# Reshaping a nanobody against phosphoribosylaminoimidazole-succinocarboxamide synthetase

A methionine, flanked by leucines and a phenylalanine, sits at the heart of a largely helical site on phosphoribosylaminoimidazole-succinocarboxamide synthetase from Erysipelotrichaceae. The binder is a nanobody. Every structure and outcome described here is computed, not measured.

Target sequence: MEEKAAHLLYFLIKDHPFVDGCKRIGMTIFLEFLNKNHHLFVNGKQIISNNTLVAITLMIAQSMPEEKETMVNLVMHFLST

Starting nanobody: QWQLVESGGGLVQAGGSLRLSCTASGFPVSTNPMGWYRQTAGNEREWVAFIDSSGFTLYADSVKGRFTISRDNAKNTVYLQMNSLKPEDTAVYYCATYSTEYDDGSPYWGQGTPVTVSS

Predicted complex (target, then binder):
């Protein structure tokens, strides 16, 4: 589950070449994916804070293509609490 | 209002070292994720390093093993220690943070501090 969610976020951010300056749609789809899989909240707390998600999204957008595994592993890190 | 001020950039010979500083105003660096990015003329900004509130760090492959991000919560400052510098590291370096509960994906940027690495 974490691995699929991490690849989803990476795909949404990297494969939207026409989405300039706005990554909110990707984050919303990612959060809804986590919610539908009952993984958005752990112990009443969101598993990944909104500030962290924004940071990760920008890092993915501004990363080199060869850094894909690093970005996927970063997302998985935050999803495993 | 939130502000970030970078400093410490300059001219250095290849193989040398610099330490960049990013001092924050209006929020504590201890509770916000922070990052360093760099930009060369005609290109998009490139991610370089990341640190979160727990002290977790991550680096771009091109700088891994040479750069270290750290922070001093008492000074509300984030650092980028850059060692073994290469001409390819020549860029304007920016620190960034991210807004709180609601954000359209826009970061807060500093003004940038230029770094030139001569061969």
């Amino acid at each position: 589950m974490e691995e699929k969610a991490a690849h989803l976020l990476y795909f949404l951010i990297k494969d939207h070449p026409f989405v300039d300056g706005c990554k909110r749609i990707g984050m919303t789809i990612f959060l809804e994916f986590l919610n539908k899989n009952h993984h958005l909240f752990v112990n009443g707390k969101q598993i990944i804070s909104n500030n962290t998600l924004v940071a990760i999204t920008l890092m993915i957008a501004q990363s080199m293509p060869e850094e894909k595994e690093t970005m996927v592993n970063l997302v998985m890190h935050f999803l495993s609490t | 209002q939130w502000q970030l001020v970078e400093s410490g950039g300059g001219l250095v010979q290849a193989g040398g070292s610099l330490r960049l500083s990013c001092t924050a105003s209006g929020f504590p660096v201890s509770t916000n994720p922070m990052g360093w990015y760099r930009q060369t003329a005609g290109n998009e900004r490139e991610w370089v390093a990341f640190i979160d509130s727990s002290g977790f760090t991550l680096y771009a492959d091109s700088v891994k093993g040479r750069f270290t991000i750290s922070r001093d919560n008492a000074k509300n400052t984030v650092y980028l220690q850059m060692n073994s510098l290469k001409p390819e590291d020549t860029a304007v370096y920016y620190c960034a943070t991210y807004s709180t509960e609601y954000d359209d994906g826009s970061p807060y940027w500093g003004q940038g501090t230029p770094v030139t690495v001569s061969s």

Numbering runs sequentially along each chain rather than by an antibody scheme. In the starting model, the binder's Trp47 and Phe50 meet target Met59, while its Phe56 and Leu58 lie against target Leu74. Binder Tyr37, Tyr98, Pro107 and Trp109 surround the target's own Leu58. Each trial mutates the working design, the best so far, and its mutations carry forward only if it ranks higher.

## Trial 1: F50M+D104L+S106L

F50M+D104L+S106L ranks far lower than the start. In CDR2, Phe50 gives up the ring that rests on target Met59 and Phe78, while the leucines replace CDR3 residues with little or no contact. The ring is the likeliest loss, but the variant cannot be placed reliably.

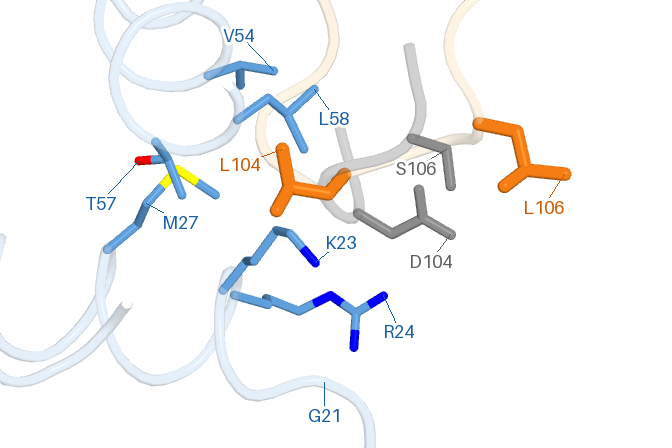
D104L+S106L near target Lys23, Arg24 and Val54, with old side chains gray, new ones orange and target residues blue. Throughout, dashed lines are the polar contacts of just the one model drawn; the text follows the consensus of the predictions, so the two can differ.

## Trial 2: F56K+Y98F+P107L

F56K+Y98F+P107L is predicted to destabilize the complex severely. Lysine puts a charge where CDR2's Phe56 meets target Leu74 and His77, and both CDR3 mutations alter side chains touching target Leu58. No dependable pose emerges, and any of the three could be responsible.

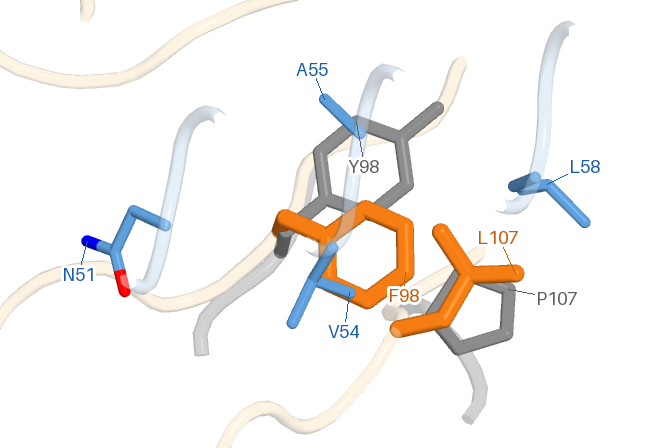
Y98F+P107L laid onto the earlier pose, beside target Val54, Ala55 and Leu58.

## Trial 3: D52A+F56N+Y102D

With D52A+F56N+Y102D, the nanobody is much less likely to bind, by the model, and its placement is uncertain. Binder Asp52 only grazes target Phe78, and binder Tyr102 has no steady partner. Suspicion therefore falls on Asn56, a small, polar substitute for an aromatic face.

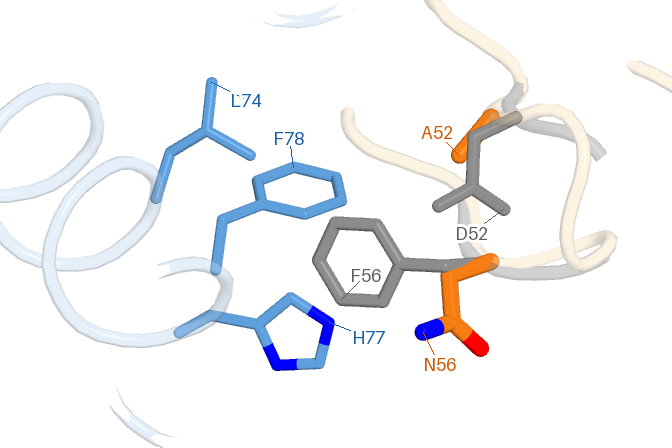
D52A+F56N laid onto the earlier pose, with target Leu74, His77 and Phe78.

## Trial 4: F50P+G105S

The modelled interface deteriorates sharply with F50P+G105S, leaving no trustworthy pose. Proline removes the ring over target Met59 and Phe78 and may distort the binder's strand. Serine's effect in CDR3, where glycine skims target Val54, cannot be separated from this.

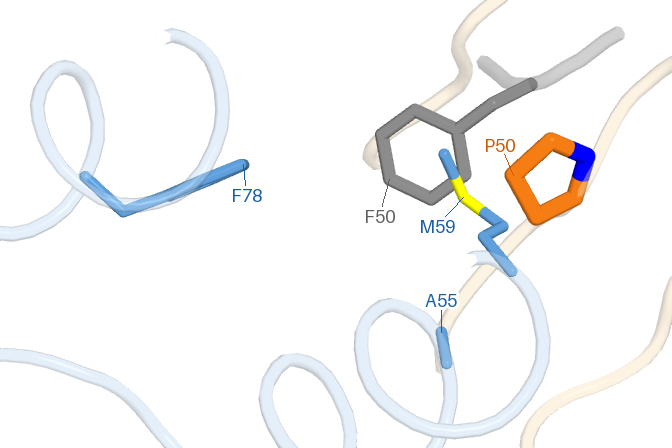
F50P opposite target Ala55, Met59 and Phe78.

## Trial 5: N32T+D103K

N32T+D103K leaves the ranking essentially unchanged. Asn32 in CDR1 brushes target Asn51, Asp103 in CDR3 brushes target Arg24 and Met27, and neither replacement finds a steady partner. Tolerance of a charge reversal suggests that position 103 is peripheral.

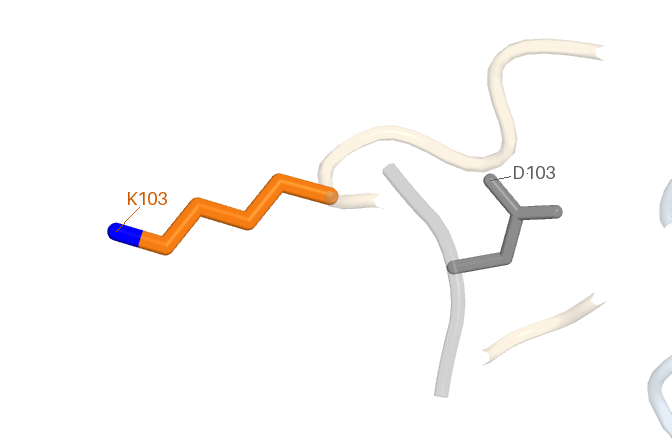
D103K, with the old binder laid onto the new pose and no target residue close enough to draw.

## Trial 6: P33V+E101T

P33V+E101T ranks lower, with no reliable pose. CDR1's Pro33 sits against target Asn51 and Ala55, whereas CDR3's Glu101 makes no lasting contact. Valine may reproduce neither the fit of the proline ring nor its restraint on the backbone.

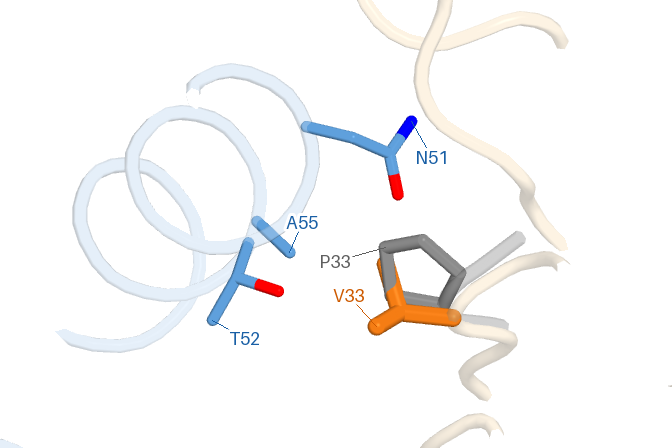
P33V beside target Asn51, Thr52 and Ala55.

## Trial 7: G105A

G105A is predicted to stabilize the complex and enters the working design. Where this CDR3 glycine only skims target Val54, alanine packs against target Lys23. Nearby, binder Tyr102 gains contacts with target Leu31 and Asn50, and binder Thr100 shifts its backbone hydrogen bond from target Asn51 to Asn50. One methyl group plausibly both adds surface and steadies the loop.

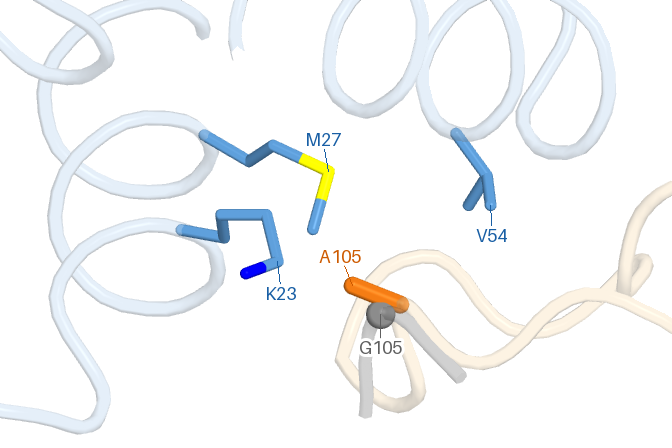
G105A among target Lys23, Met27 and Val54.

## Trial 8: S99K+T100D

S99K+T100D makes binding less likely, by the model. Yet Asp100 in CDR3 forms a salt bridge with target Arg24 and hydrogen bonds with target Asn50 and Asn51, while Lys99, like the serine, hardly reaches the target. These contacts do not explain the decline.

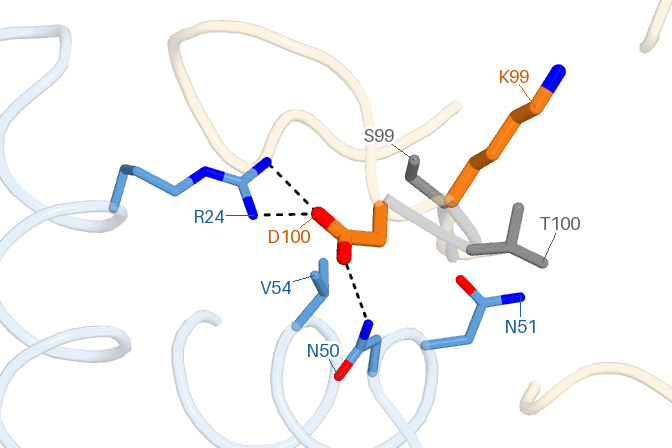
S99K+T100D with target Arg24, Asn50, Asn51 and Val54.

## Trial 9: Y98F+A105F

Y98F+A105F ranks far lower and cannot be positioned with confidence. Binder Tyr98, lying along the target from Asn51 to Leu58, loses its hydroxyl, and a bulky ring replaces the methyl against target Lys23. Crowding at position 105 is plausible, though not isolated.

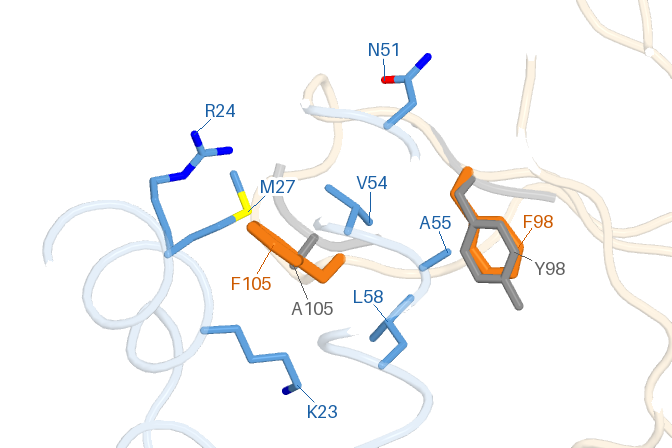
Y98F+A105F near target Lys23, Met27, Val54 and Leu58.

## Trial 10: F56Y+T100D

The modelled interface holds level with F56Y+T100D. Binder Tyr56 keeps the packing against target Leu74 and His77, as a similar ring might. Binder Asp100 only grazes target Asn50 and Asn51, without threonine's backbone hydrogen bond, and Ala105 loses touch with target Lys23.

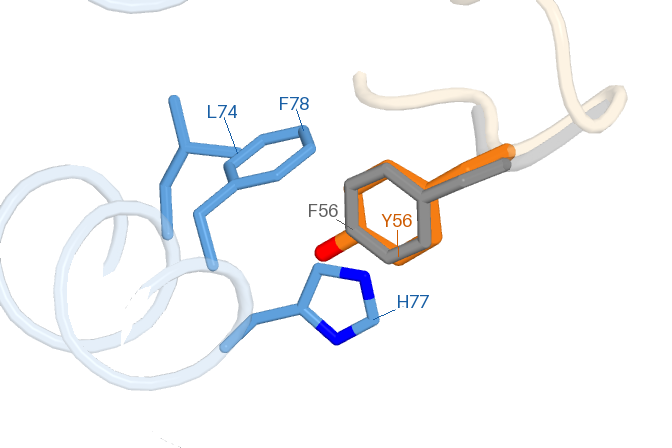
F56Y against target Leu74, His77 and Phe78.

## Trial 11: S99K

On its own, S99K is predicted to destabilize the complex. Neither side chain makes much contact, but binder Thr100 loses its backbone hydrogen bond to target Asn50, and Tyr102 leaves target Leu31 and Asn50. The harm seems indirect, passed along CDR3, and may also account for trial 8.

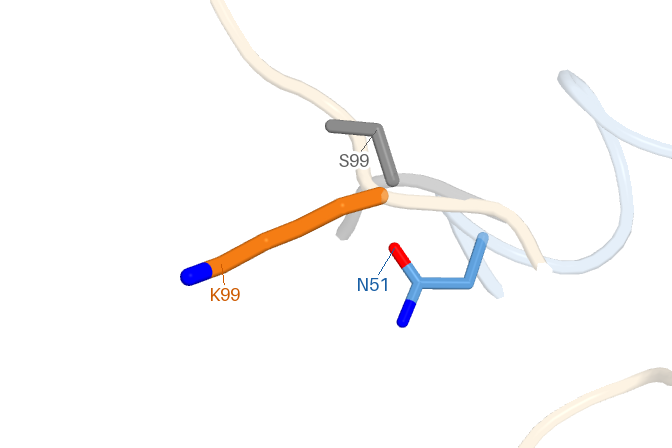
S99K near target Asn51.

## Trial 12: Y102Q

With Y102Q, the modelled interface deteriorates. The CDR3 tyrosine leans on target Leu31 and Asn50, whereas glutamine finds no steady contact. This edge of the site appears to favor a nonpolar surface over a flexible amide.

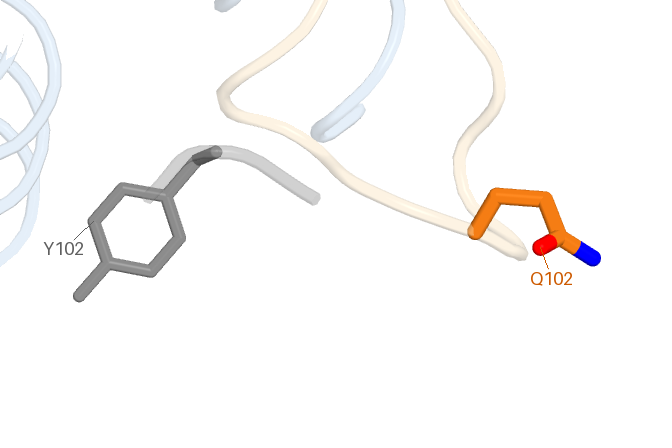
Y102Q, with the old binder laid onto the new pose and no target residue within drawing range.

## Trial 13: Y98F+T100D

Y98F+T100D ranks lower. Binder Asp100 again pairs with target Arg24, but Phe98 lacks tyrosine's contact with target Asn51. In the framework, Tyr37 loses target Leu58, and Trp47 loses its packing and backbone hydrogen bond with target Gln62. The gains in CDR3 may come at the framework's expense.

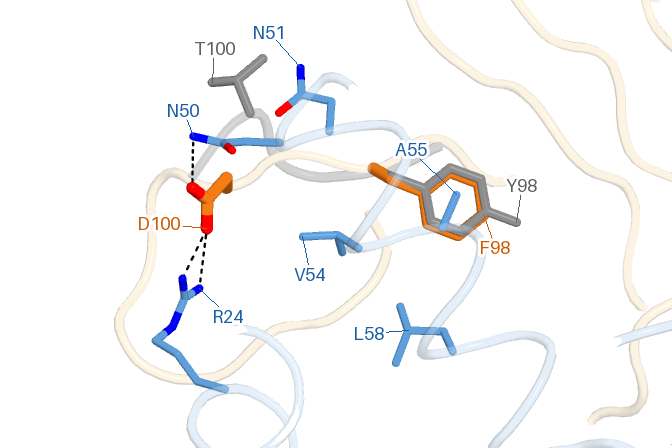
Y98F+T100D with target Arg24, Asn50, Asn51 and Leu58.

## Trial 14: Y59G+S99R+Y102I

The modelled interface improves with Y59G+S99R+Y102I, and all three are kept. Binder Ile102 retains target Asn50 and trades Leu31 for Met27, a natural partner for a branched hydrocarbon. Binder Asp61 gains a hydrogen bond to target Thr70. Position 59 in CDR2 stays out of contact and position 99 stays marginal, though either could help indirectly.

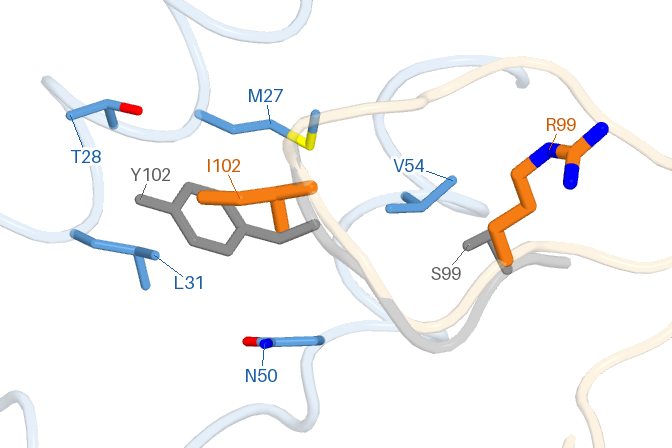
S99R+Y102I near target Met27, Leu31, Asn50 and Val54.

## Trial 15: I102T

The I102T variant is less likely to bind, by the model. Threonine makes a backbone hydrogen bond to target Arg24 but surrenders isoleucine's packing against target Met27 and Asn50. As with glutamine, a polar residue seems a poor exchange for hydrophobic contact here.

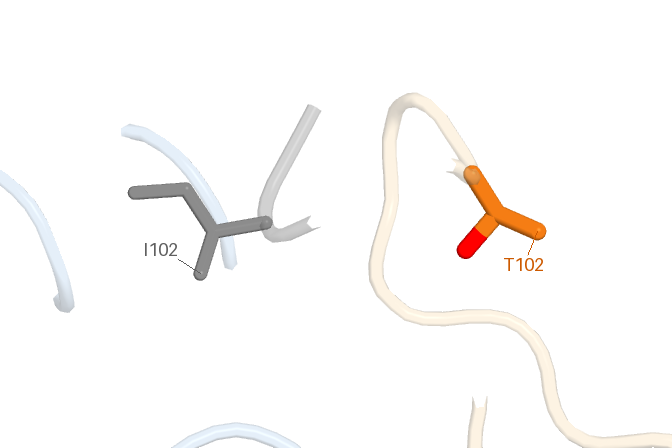
I102T, with the old binder laid onto the new pose and no target residue near enough to show.

## Trial 16: F50Y+F56H

A large destabilization is predicted for F50Y+F56H, with no credible pose. Both CDR2 rings become more polar over the patch containing target Met59, Leu74 and Phe78. Aromaticity alone appears insufficient, although the blame cannot be assigned to either mutation.

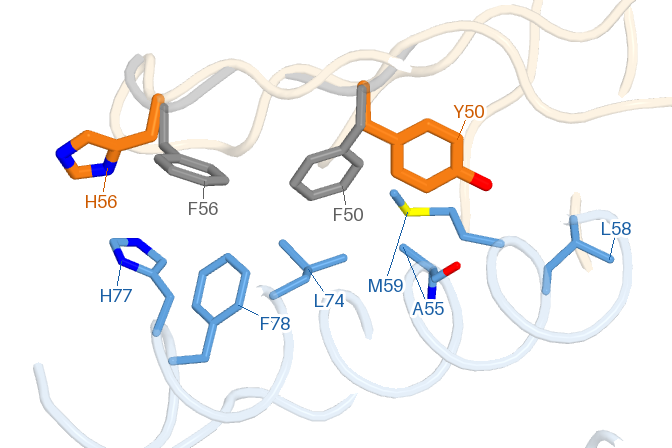
F50Y+F56H laid onto the earlier pose, facing target Met59, Leu74, His77 and Phe78.

## Trial 17: R99K

R99K ranks about the same, so arginine stays. Both long, positive side chains only brush target Asn50, Asn51 and Val54, leaving little to distinguish them at this CDR3 position.

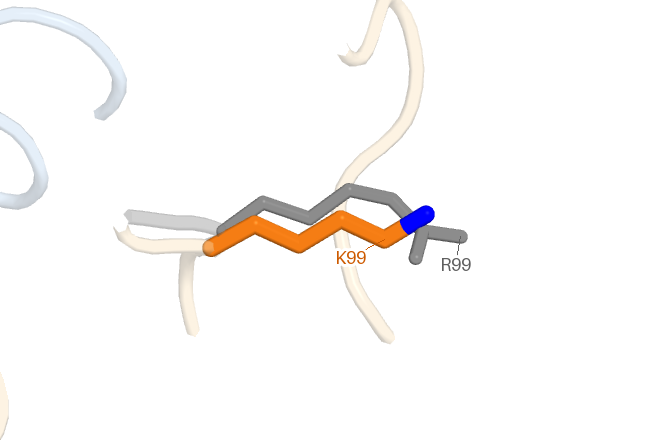
R99K, with no target residue close enough to draw.

## Trial 18: T100D+P107A

T100D+P107A is more likely to bind, by the model, and becomes the working design. Binder Asp100 keeps threonine's packing against target Asn51 and adds a hydrogen bond to its backbone, a job well suited to a carboxylate. Ala107 retains little of proline's contact with target Leu58, and Trp47 stops packing against target Gln62. The new bond, a freer CDR3 or both may outweigh these losses.

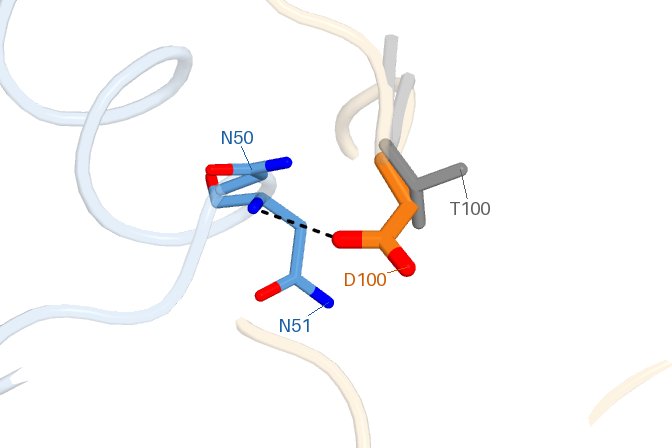
T100D beside target Asn50 and Asn51.

## Trial 19: L58Y+R99K

L58Y+R99K ranks higher, and both mutations carry forward. In CDR2, Tyr58 preserves leucine's contacts with target Thr70 and Leu74 and adds a hydrogen bond to the Thr70 backbone, while binder Phe56 now also reaches target Phe78. Lys99 remains marginal, and since R99K alone is neutral in trial 17, tyrosine probably supplies the gain.

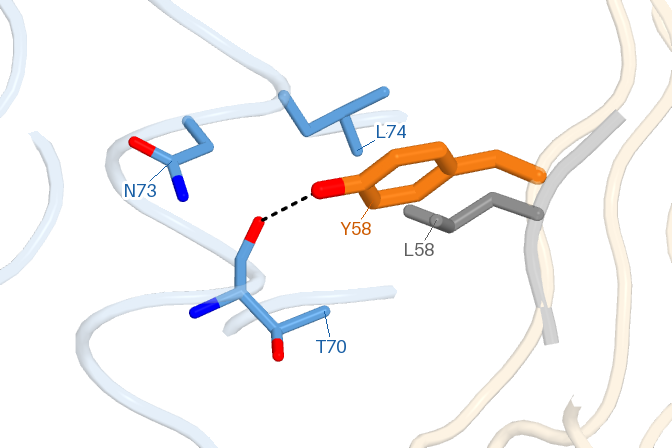
L58Y against target Thr70, Asn73 and Leu74.

## The final design

The best design carries L58Y+Y59G+S99K+T100D+Y102I+G105A+P107A. It ranks far higher than the start, and its interface is predicted with confidence.

Final sequence: QWQLVESGGGLVQAGGSLRLSCTASGFPVSTNPMGWYRQTAGNEREWVAFIDSSGFTYGADSVKGRFTISRDNAKNTVYLQMNSLKPEDTAVYYCATYKDEIDDASAYWGQGTPVTVSS

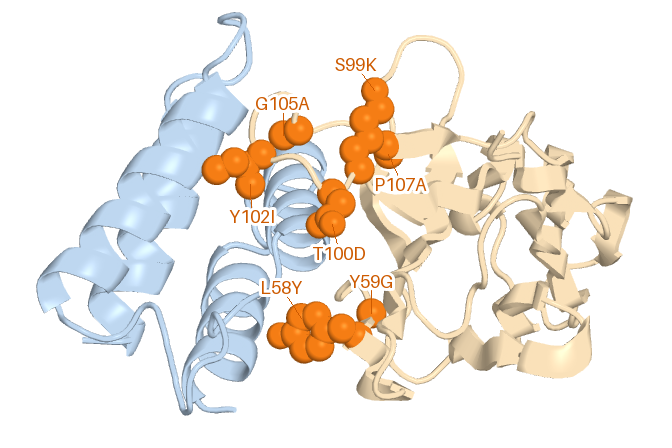
The whole final complex, with the target pale blue, the binder pale orange and side chains that differ from the start as orange spheres.

## What this target wants from a binder

The predictions favor an aromatic core. Binder Trp47 and Phe50 cover target Met59, Phe56 lies on target Leu74, His77 and Phe78, and binder Tyr37, Tyr98 and Trp109 enclose target Leu58. Tyrosine appears tolerable at binder position 56.

Around that core, they favor alanine at binder position 105 and a hydrophobic residue such as isoleucine at 102, together covering target Lys23, Met27 and Asn50. Binder Tyr58 and Asp100 offer hydrogen bonds to the target backbone, although the aspartate accompanies a gain only alongside P107A.

The predictions argue against polar side chains at binder position 102. Lysine at 99 is worse than serine beside Tyr102, though it matches arginine later. On the weaker evidence of combined mutations, they also discourage replacing binder Phe50, Pro33 or Tyr98, putting lysine, asparagine or histidine at 56, and adding a large ring at 105. A salt bridge to target Arg24 is no guarantee of progress, since both variants that form one rank lower.